Side-chain changes in a minibinder against LolB

LolB is an outer-membrane lipoprotein of Gammaproteobacteria that receives other lipoprotein molecules and helps insert them into that membrane. The site in question was a stretch of β-sheet rich in basic residues, with a patch of small side chains and a neighbouring loop bearing proline and methionine.

Target sequence: MSRGLPLALSVLLVLAGCAGQDTREAGSLSWLEHSNRMQQLNHWTAHGKLALHSGERAETAAILWQQHGPSTRLRLSGPMGVSATTITSDGQQMEVHQGKERRTFDISTPDAITLNTGWDLPLHALPYWLKGIPSPDSPAQLLELDTDRNLLRQLQQDDWEVHYEQYEQFNNLTLPTRLRIQRDATSVRMIIRDWQALPG

The starting binder, 88 residues long: DEELLGMFYVELEKDGQIYAISMWLDRNSKGRQVLDVIFLNLKDKDEDKDYLFVFPKGFKKTPKEVFKEYIKLFQKENPEYKIILENL

All structures and binding effects here came from computation, not measurement.

1. The change p.Lys45Arg replaced a binder loop lysine that lay against target His53 and Ser187. The variant's predicted grip was far looser than the starting design's. It could not be placed reliably, so a poor fit for the broader guanidinium group was only a guess.

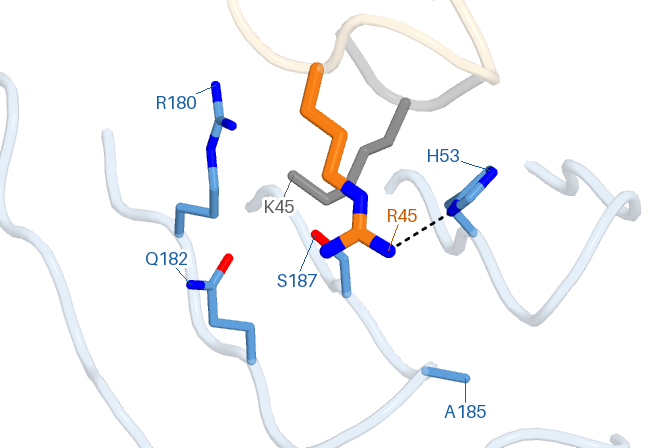
The p.Lys45Arg change, with the old side chain gray, the new one orange, and target residues including His53 and Ser187 blue. Each close-up shows one of several predicted models, with close polar atoms joined by dashes; the description keeps to bonds found in a majority of the models.

2. In the binder's first strand, p.Phe8Gly removed a ring that grazed target Pro79. The computed verdict on binding: improved, making this the running best. Gly8 still only brushed Pro79, but binder Met7 gained contact with target Ser77, so losing the ring may have let the strand settle differently.

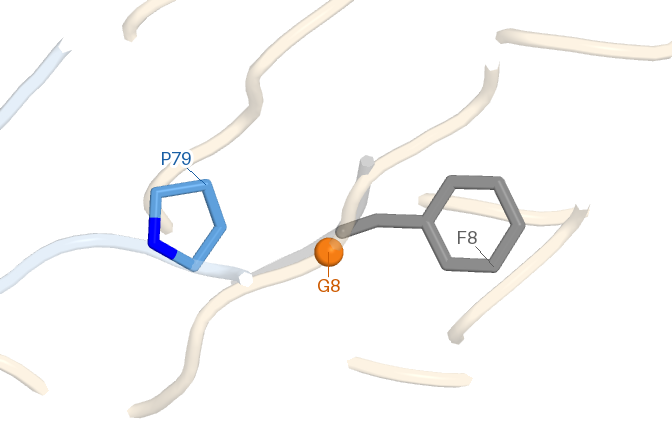
The p.Phe8Gly change beside target Pro79.

3. Binder Asp36, in the third strand, rested against target Lys49 and formed salt bridges with it and Arg193. For p.Asp36Tyr, we'd expect binding far weaker than the running best's. No dependable pose emerged; losing the carboxylate between these basic residues was the likely cause.

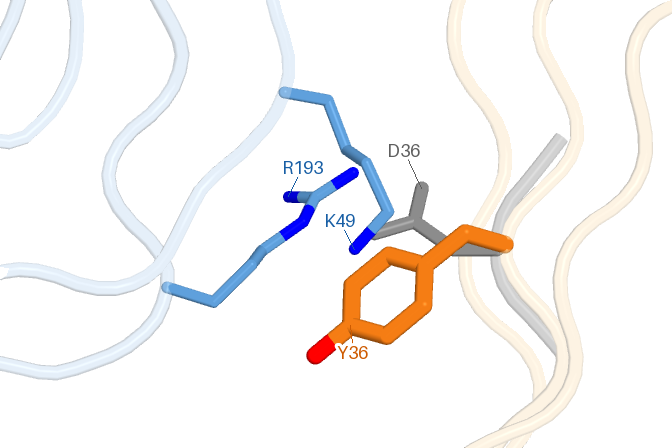
The p.Asp36Tyr variant laid onto the earlier pose, with target Lys49 and Arg193.

4. With p.Asp36Trp, an indole replaced the same salt-bridging aspartate. The modelled grip was far looser than before. Trp36 touched target Lys49, Ile191 and Arg193, but that packing apparently could not replace charge pairing. Binder Trp24 also lost target Pro79, and binder Lys43 its salt bridge to Glu56.

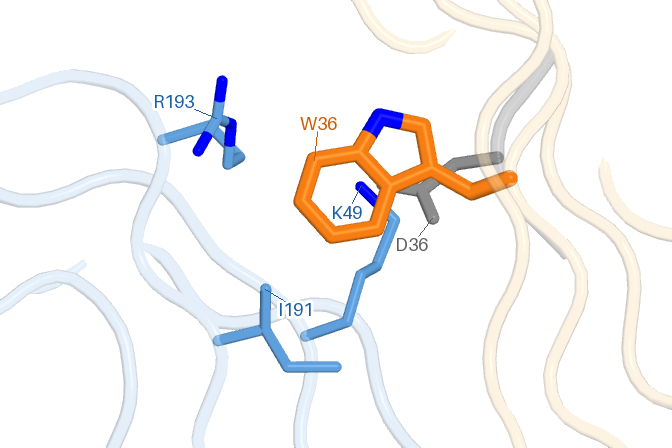
The p.Asp36Trp change among target Lys49, Ile191 and Arg193.

5. Next, p.Asp36Glu lengthened the acid facing target Lys49 and Arg193 by one methylene. The predicted verdict on binding: much worsened. The complex could not be modelled with confidence, but since the charge was unchanged, the carboxylate's reach probably mattered too.

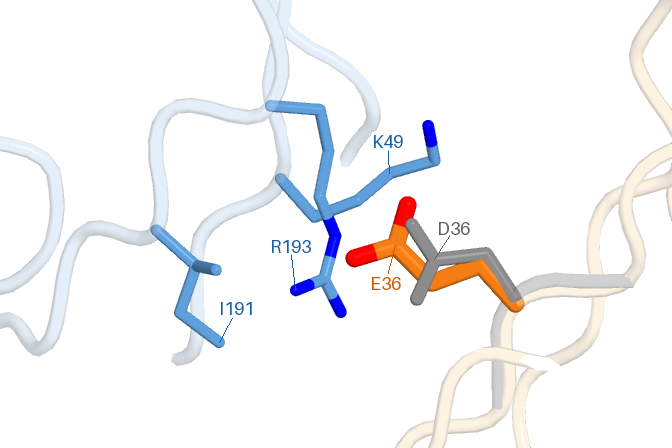
The p.Asp36Glu variant laid onto the earlier pose, with target Lys49, Ile191 and Arg193.

6. Binder Ser22, in the second strand, sat against target Thr60 and hydrogen-bonded to it. For p.Ser22Met, we'd expect much weaker binding than the running best's. Its placement was uncertain; methionine lacks the hydroxyl and may have been too long for the space.

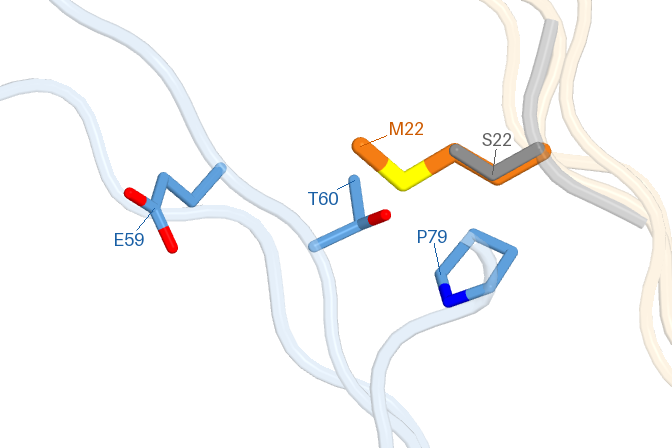
The p.Ser22Met variant laid onto the earlier pose, with target Glu59, Thr60 and Pro79.

7. The change p.Ser22Leu put a branched hydrocarbon in place of that hydrogen-bonding partner of target Thr60. The predicted grip was far looser than before, with no trustworthy pose. Together with methionine, this suggested a need for small size, a hydroxyl, or both.

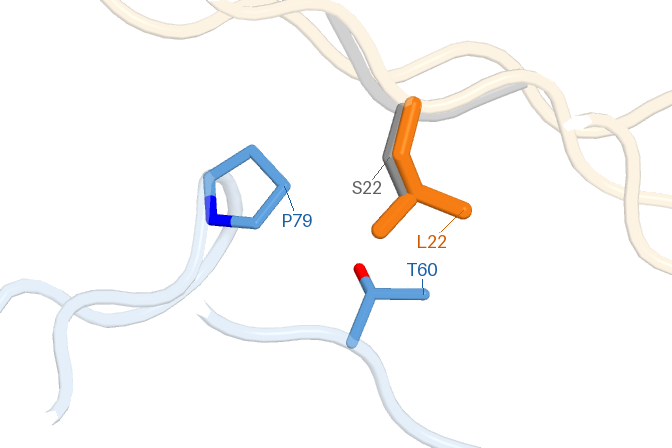
The p.Ser22Leu variant laid onto the earlier pose, with target Thr60 and Pro79.

8. In the binder's first strand, p.Tyr9Ala trimmed a ring that lay against target Pro79 and Met80. The computed verdict on binding: much worsened. Ala9 still reached both, but the binder shifted and its Glu2 and Lys43 lost target His47 and Glu56, respectively. A methyl group presumably covered too little of this nonpolar loop.

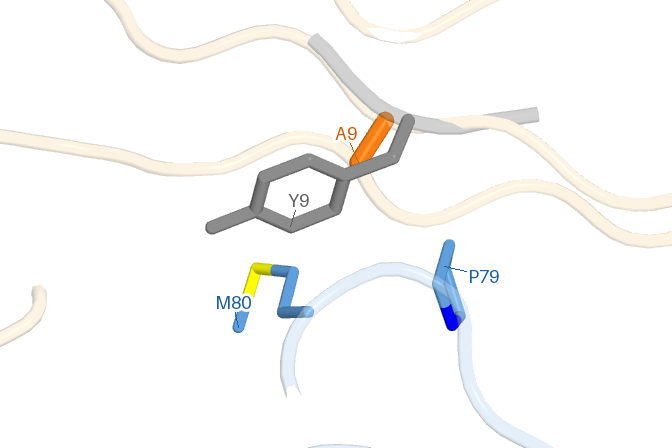
The p.Tyr9Ala change beside target Pro79 and Met80.

9. Binder Glu2, in a loop, touched target His47 and the like-charged Asp194. For p.Glu2His, we'd expect binding on par with the running best's, and the change was not kept. His2 hydrogen-bonded to His47 and the repulsion was gone, so the contacts did not explain the lack of gain.

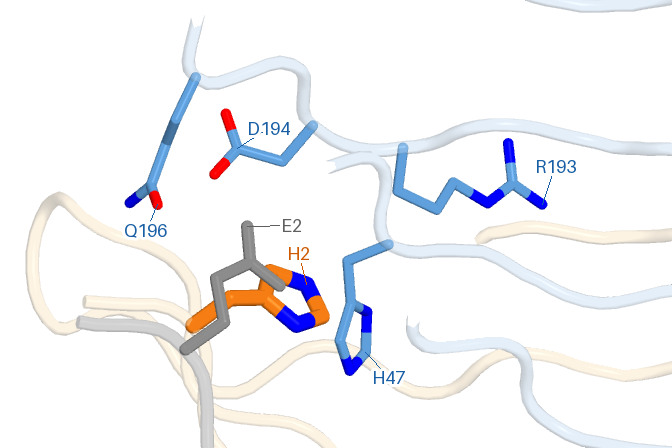
The p.Glu2His change near target His47, Arg193 and Asp194.

10. With p.Glu2Tyr, a phenol replaced that same glutamate beside target His47 and Asp194. The modelled grip was tighter than before, and this became the running best. Tyr2 lay against His47, Arg193 and Asp194; elsewhere, binder Leu40 gained target Thr60, while Trp24 and Lys43 lost target Pro79 and Glu56. Histidine had also removed the charge, so the larger ring's packing probably made the difference.

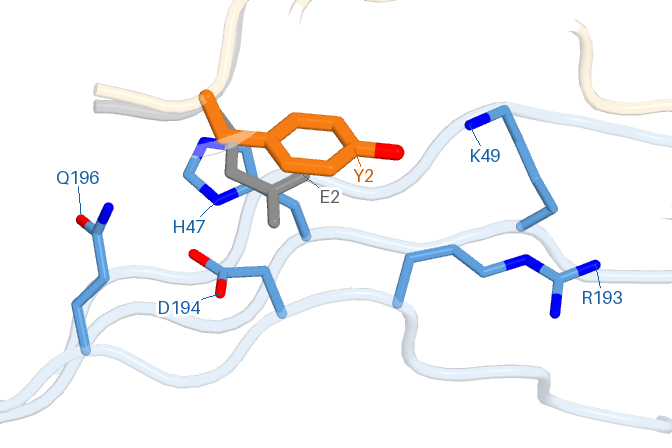
The p.Glu2Tyr change near target His47, Arg193 and Asp194, with the old binder laid onto the new pose.

11. The change p.Tyr2Phe took the hydroxyl off the ring touching target His47, Arg193 and Asp194. The predicted verdict on binding: steady, so tyrosine stayed. Phe2 kept the same partners, suggesting that the ring mattered more than its hydroxyl.

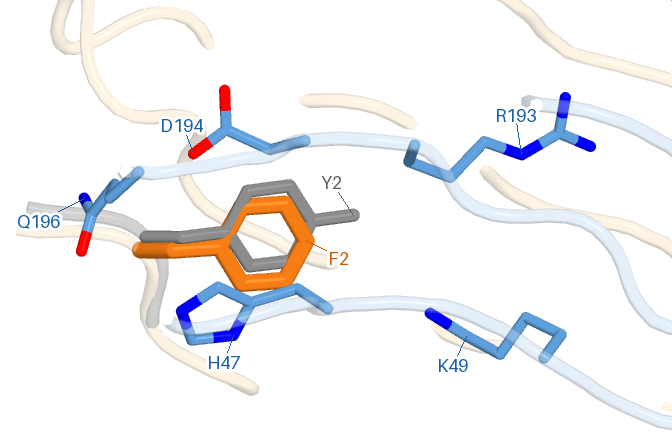
The p.Tyr2Phe change near target His47, Arg193 and Asp194.

12. The binder's own Lys49, in its fourth strand, made only glancing contact with target Arg189. For p.Lys49Trp, we'd expect binding level with the running best's, and lysine was retained. In a shifted pose, Trp49 merely brushed target Gly4 and Leu5, so this position seemed peripheral.

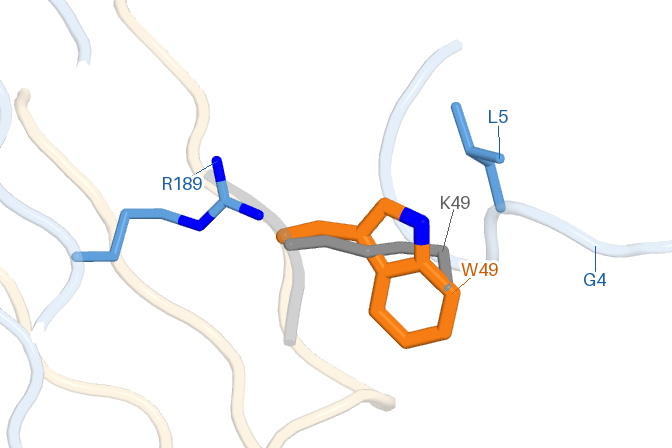
The binder's p.Lys49Trp change with target Gly4, Leu5 and Arg189.

13. With p.Lys45Gln, a neutral amide replaced the binder lysine against target His53 and Ser187. The predicted grip was about the same as before, and the running best stood. Gln45 kept His53 and hydrogen-bonded to Ser187, while the pose shifted and binder Asp50 lost its salt bridge to target Arg189. Positive charge appeared dispensable here.

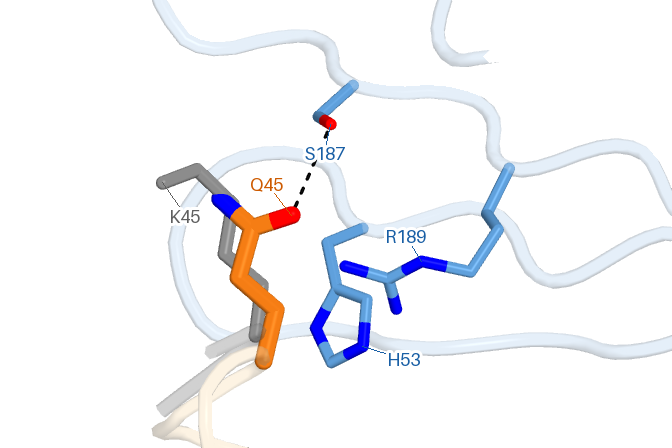
The p.Lys45Gln change near target His53, Ser187 and Arg189.

14. The change p.Asp36Asn swapped the acid bridging target Lys49 and Arg193 for an amide of similar size. The computed verdict on binding: much worsened. No reliable arrangement was found, but with shape nearly preserved, the lost charge was the likeliest explanation.

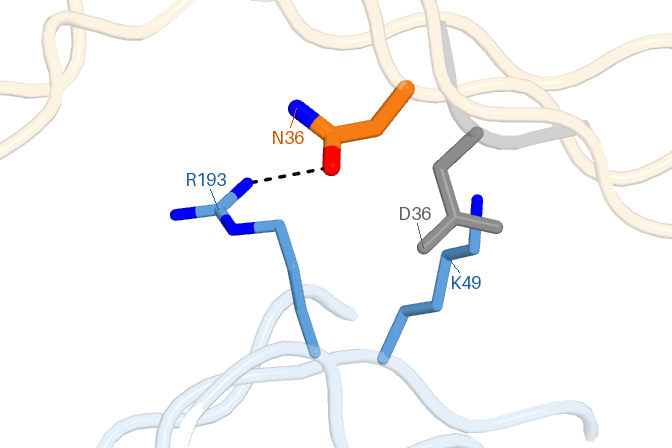
The p.Asp36Asn change beside target Lys49 and Arg193.

15. Binder Leu40, in the third strand, leaned on target Thr60. For p.Leu40Ala, we'd expect binding far weaker than the running best's. Ala40 only grazed target His53, and the shorter side chain probably left a gap against the sheet.

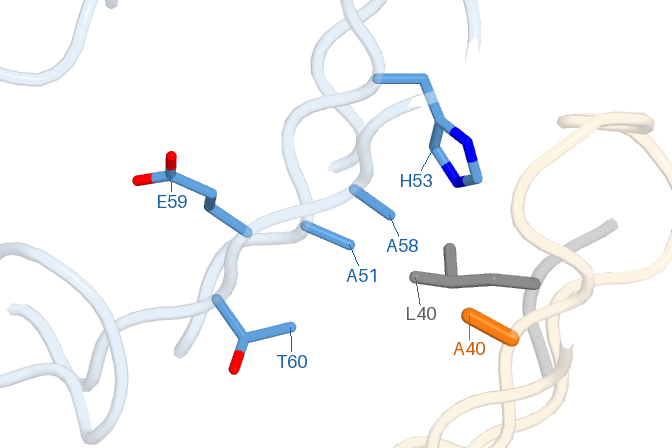
The p.Leu40Ala change near target His53, Ala58 and Thr60.

16. In p.Lys45Leu, the binder residue against target His53 and Ser187 became branched and nonpolar. The modelled grip was far looser than before. Leu45 kept both partners, but the pose moved and binder Asn87 lost target Met80. Given glutamine and arginine, the position seemed to want a polar tip of modest bulk.

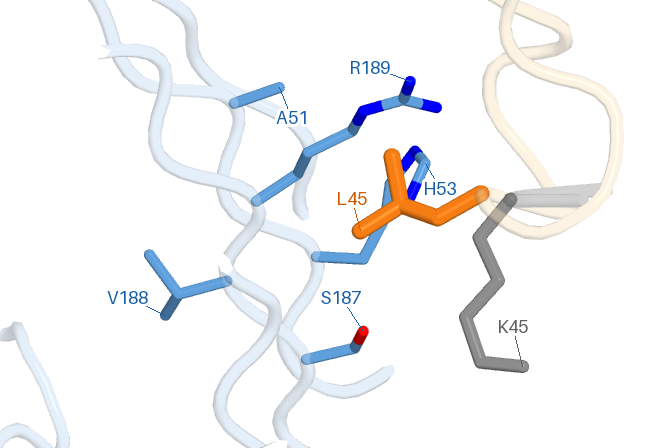
The p.Lys45Leu change near target His53, Ser187 and Arg189.

17. The change p.Leu42Met altered a binder loop residue that skimmed target His53, Glu56 and Ala58. The predicted verdict on binding: improved, giving a new running best. The pose shifted, with Met42 settling against Ala58 and binder Lys43 against Glu56. The flexible, unbranched chain may have followed this surface more closely.

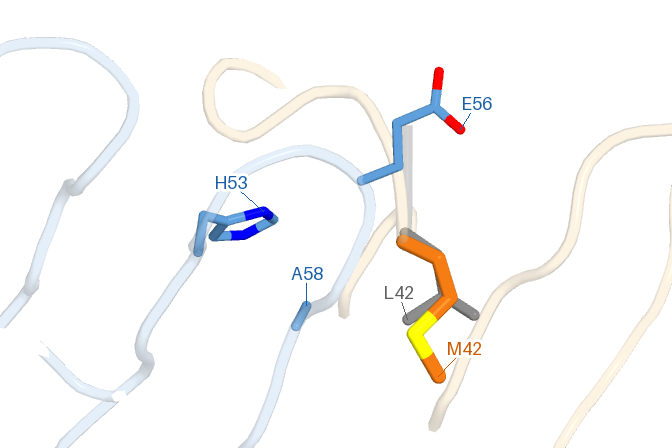
The p.Leu42Met change near target His53, Glu56 and Ala58.

18. Binder Met7, in the first strand, lay across target Ser77 and Gly78. For p.Met7Ser, we'd expect binding on par with the running best's, so methionine remained. The pose shifted and Ser7 just reached target Pro79, suggesting that methionine's contacts were dispensable in this design.

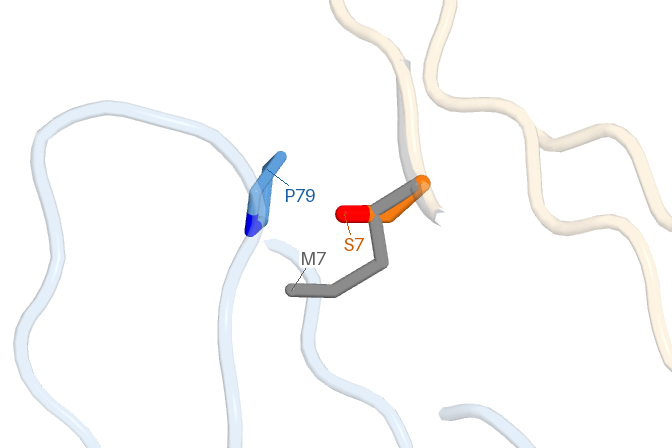
The p.Met7Ser change near target Pro79, with the old binder laid onto the new pose.

The best design overall carried p.Phe8Gly, p.Glu2Tyr and p.Leu42Met. It was predicted to bind far better than the start, and its interface was modelled with confidence.

Its sequence: DYELLGMGYVELEKDGQIYAISMWLDRNSKGRQVLDVIFLNMKDKDEDKDYLFVFPKGFKKTPKEVFKEYIKLFQKENPEYKIILENL

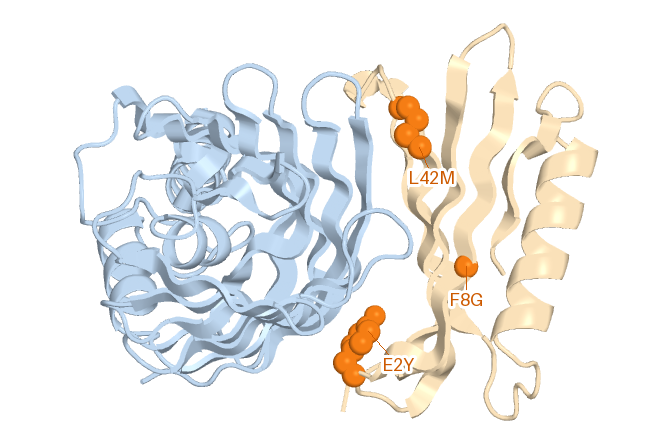
The whole final complex, with the target pale blue, the binder pale orange, and side chains that differ from the start as orange spheres.

Against this face of LolB, the predictions favored well-placed acids opposite the basic residues. Binder position 36 needed aspartate to pair with target Lys49 and Arg193; a longer acid, an amide and aromatic rings all fared badly. Binder Asp26 and Asp50 added salt bridges, and Trp24 and Ile38 covered the patch around target Thr60, although none of these was varied.

Elsewhere on the binder, the predictions favored a small hydroxyl at 22, tyrosine at 9 over target Pro79 and Met80, leucine's bulk at 40, methionine at 42, tyrosine or phenylalanine at 2, and glycine over phenylalanine at 8. Position 45 accepted lysine or glutamine, and 7 and 49 tolerated the changes tried. The things to avoid were replacing Asp36, putting bulky hydrophobes at 22, trimming 9 or 40 to alanine, and placing arginine or leucine at 45.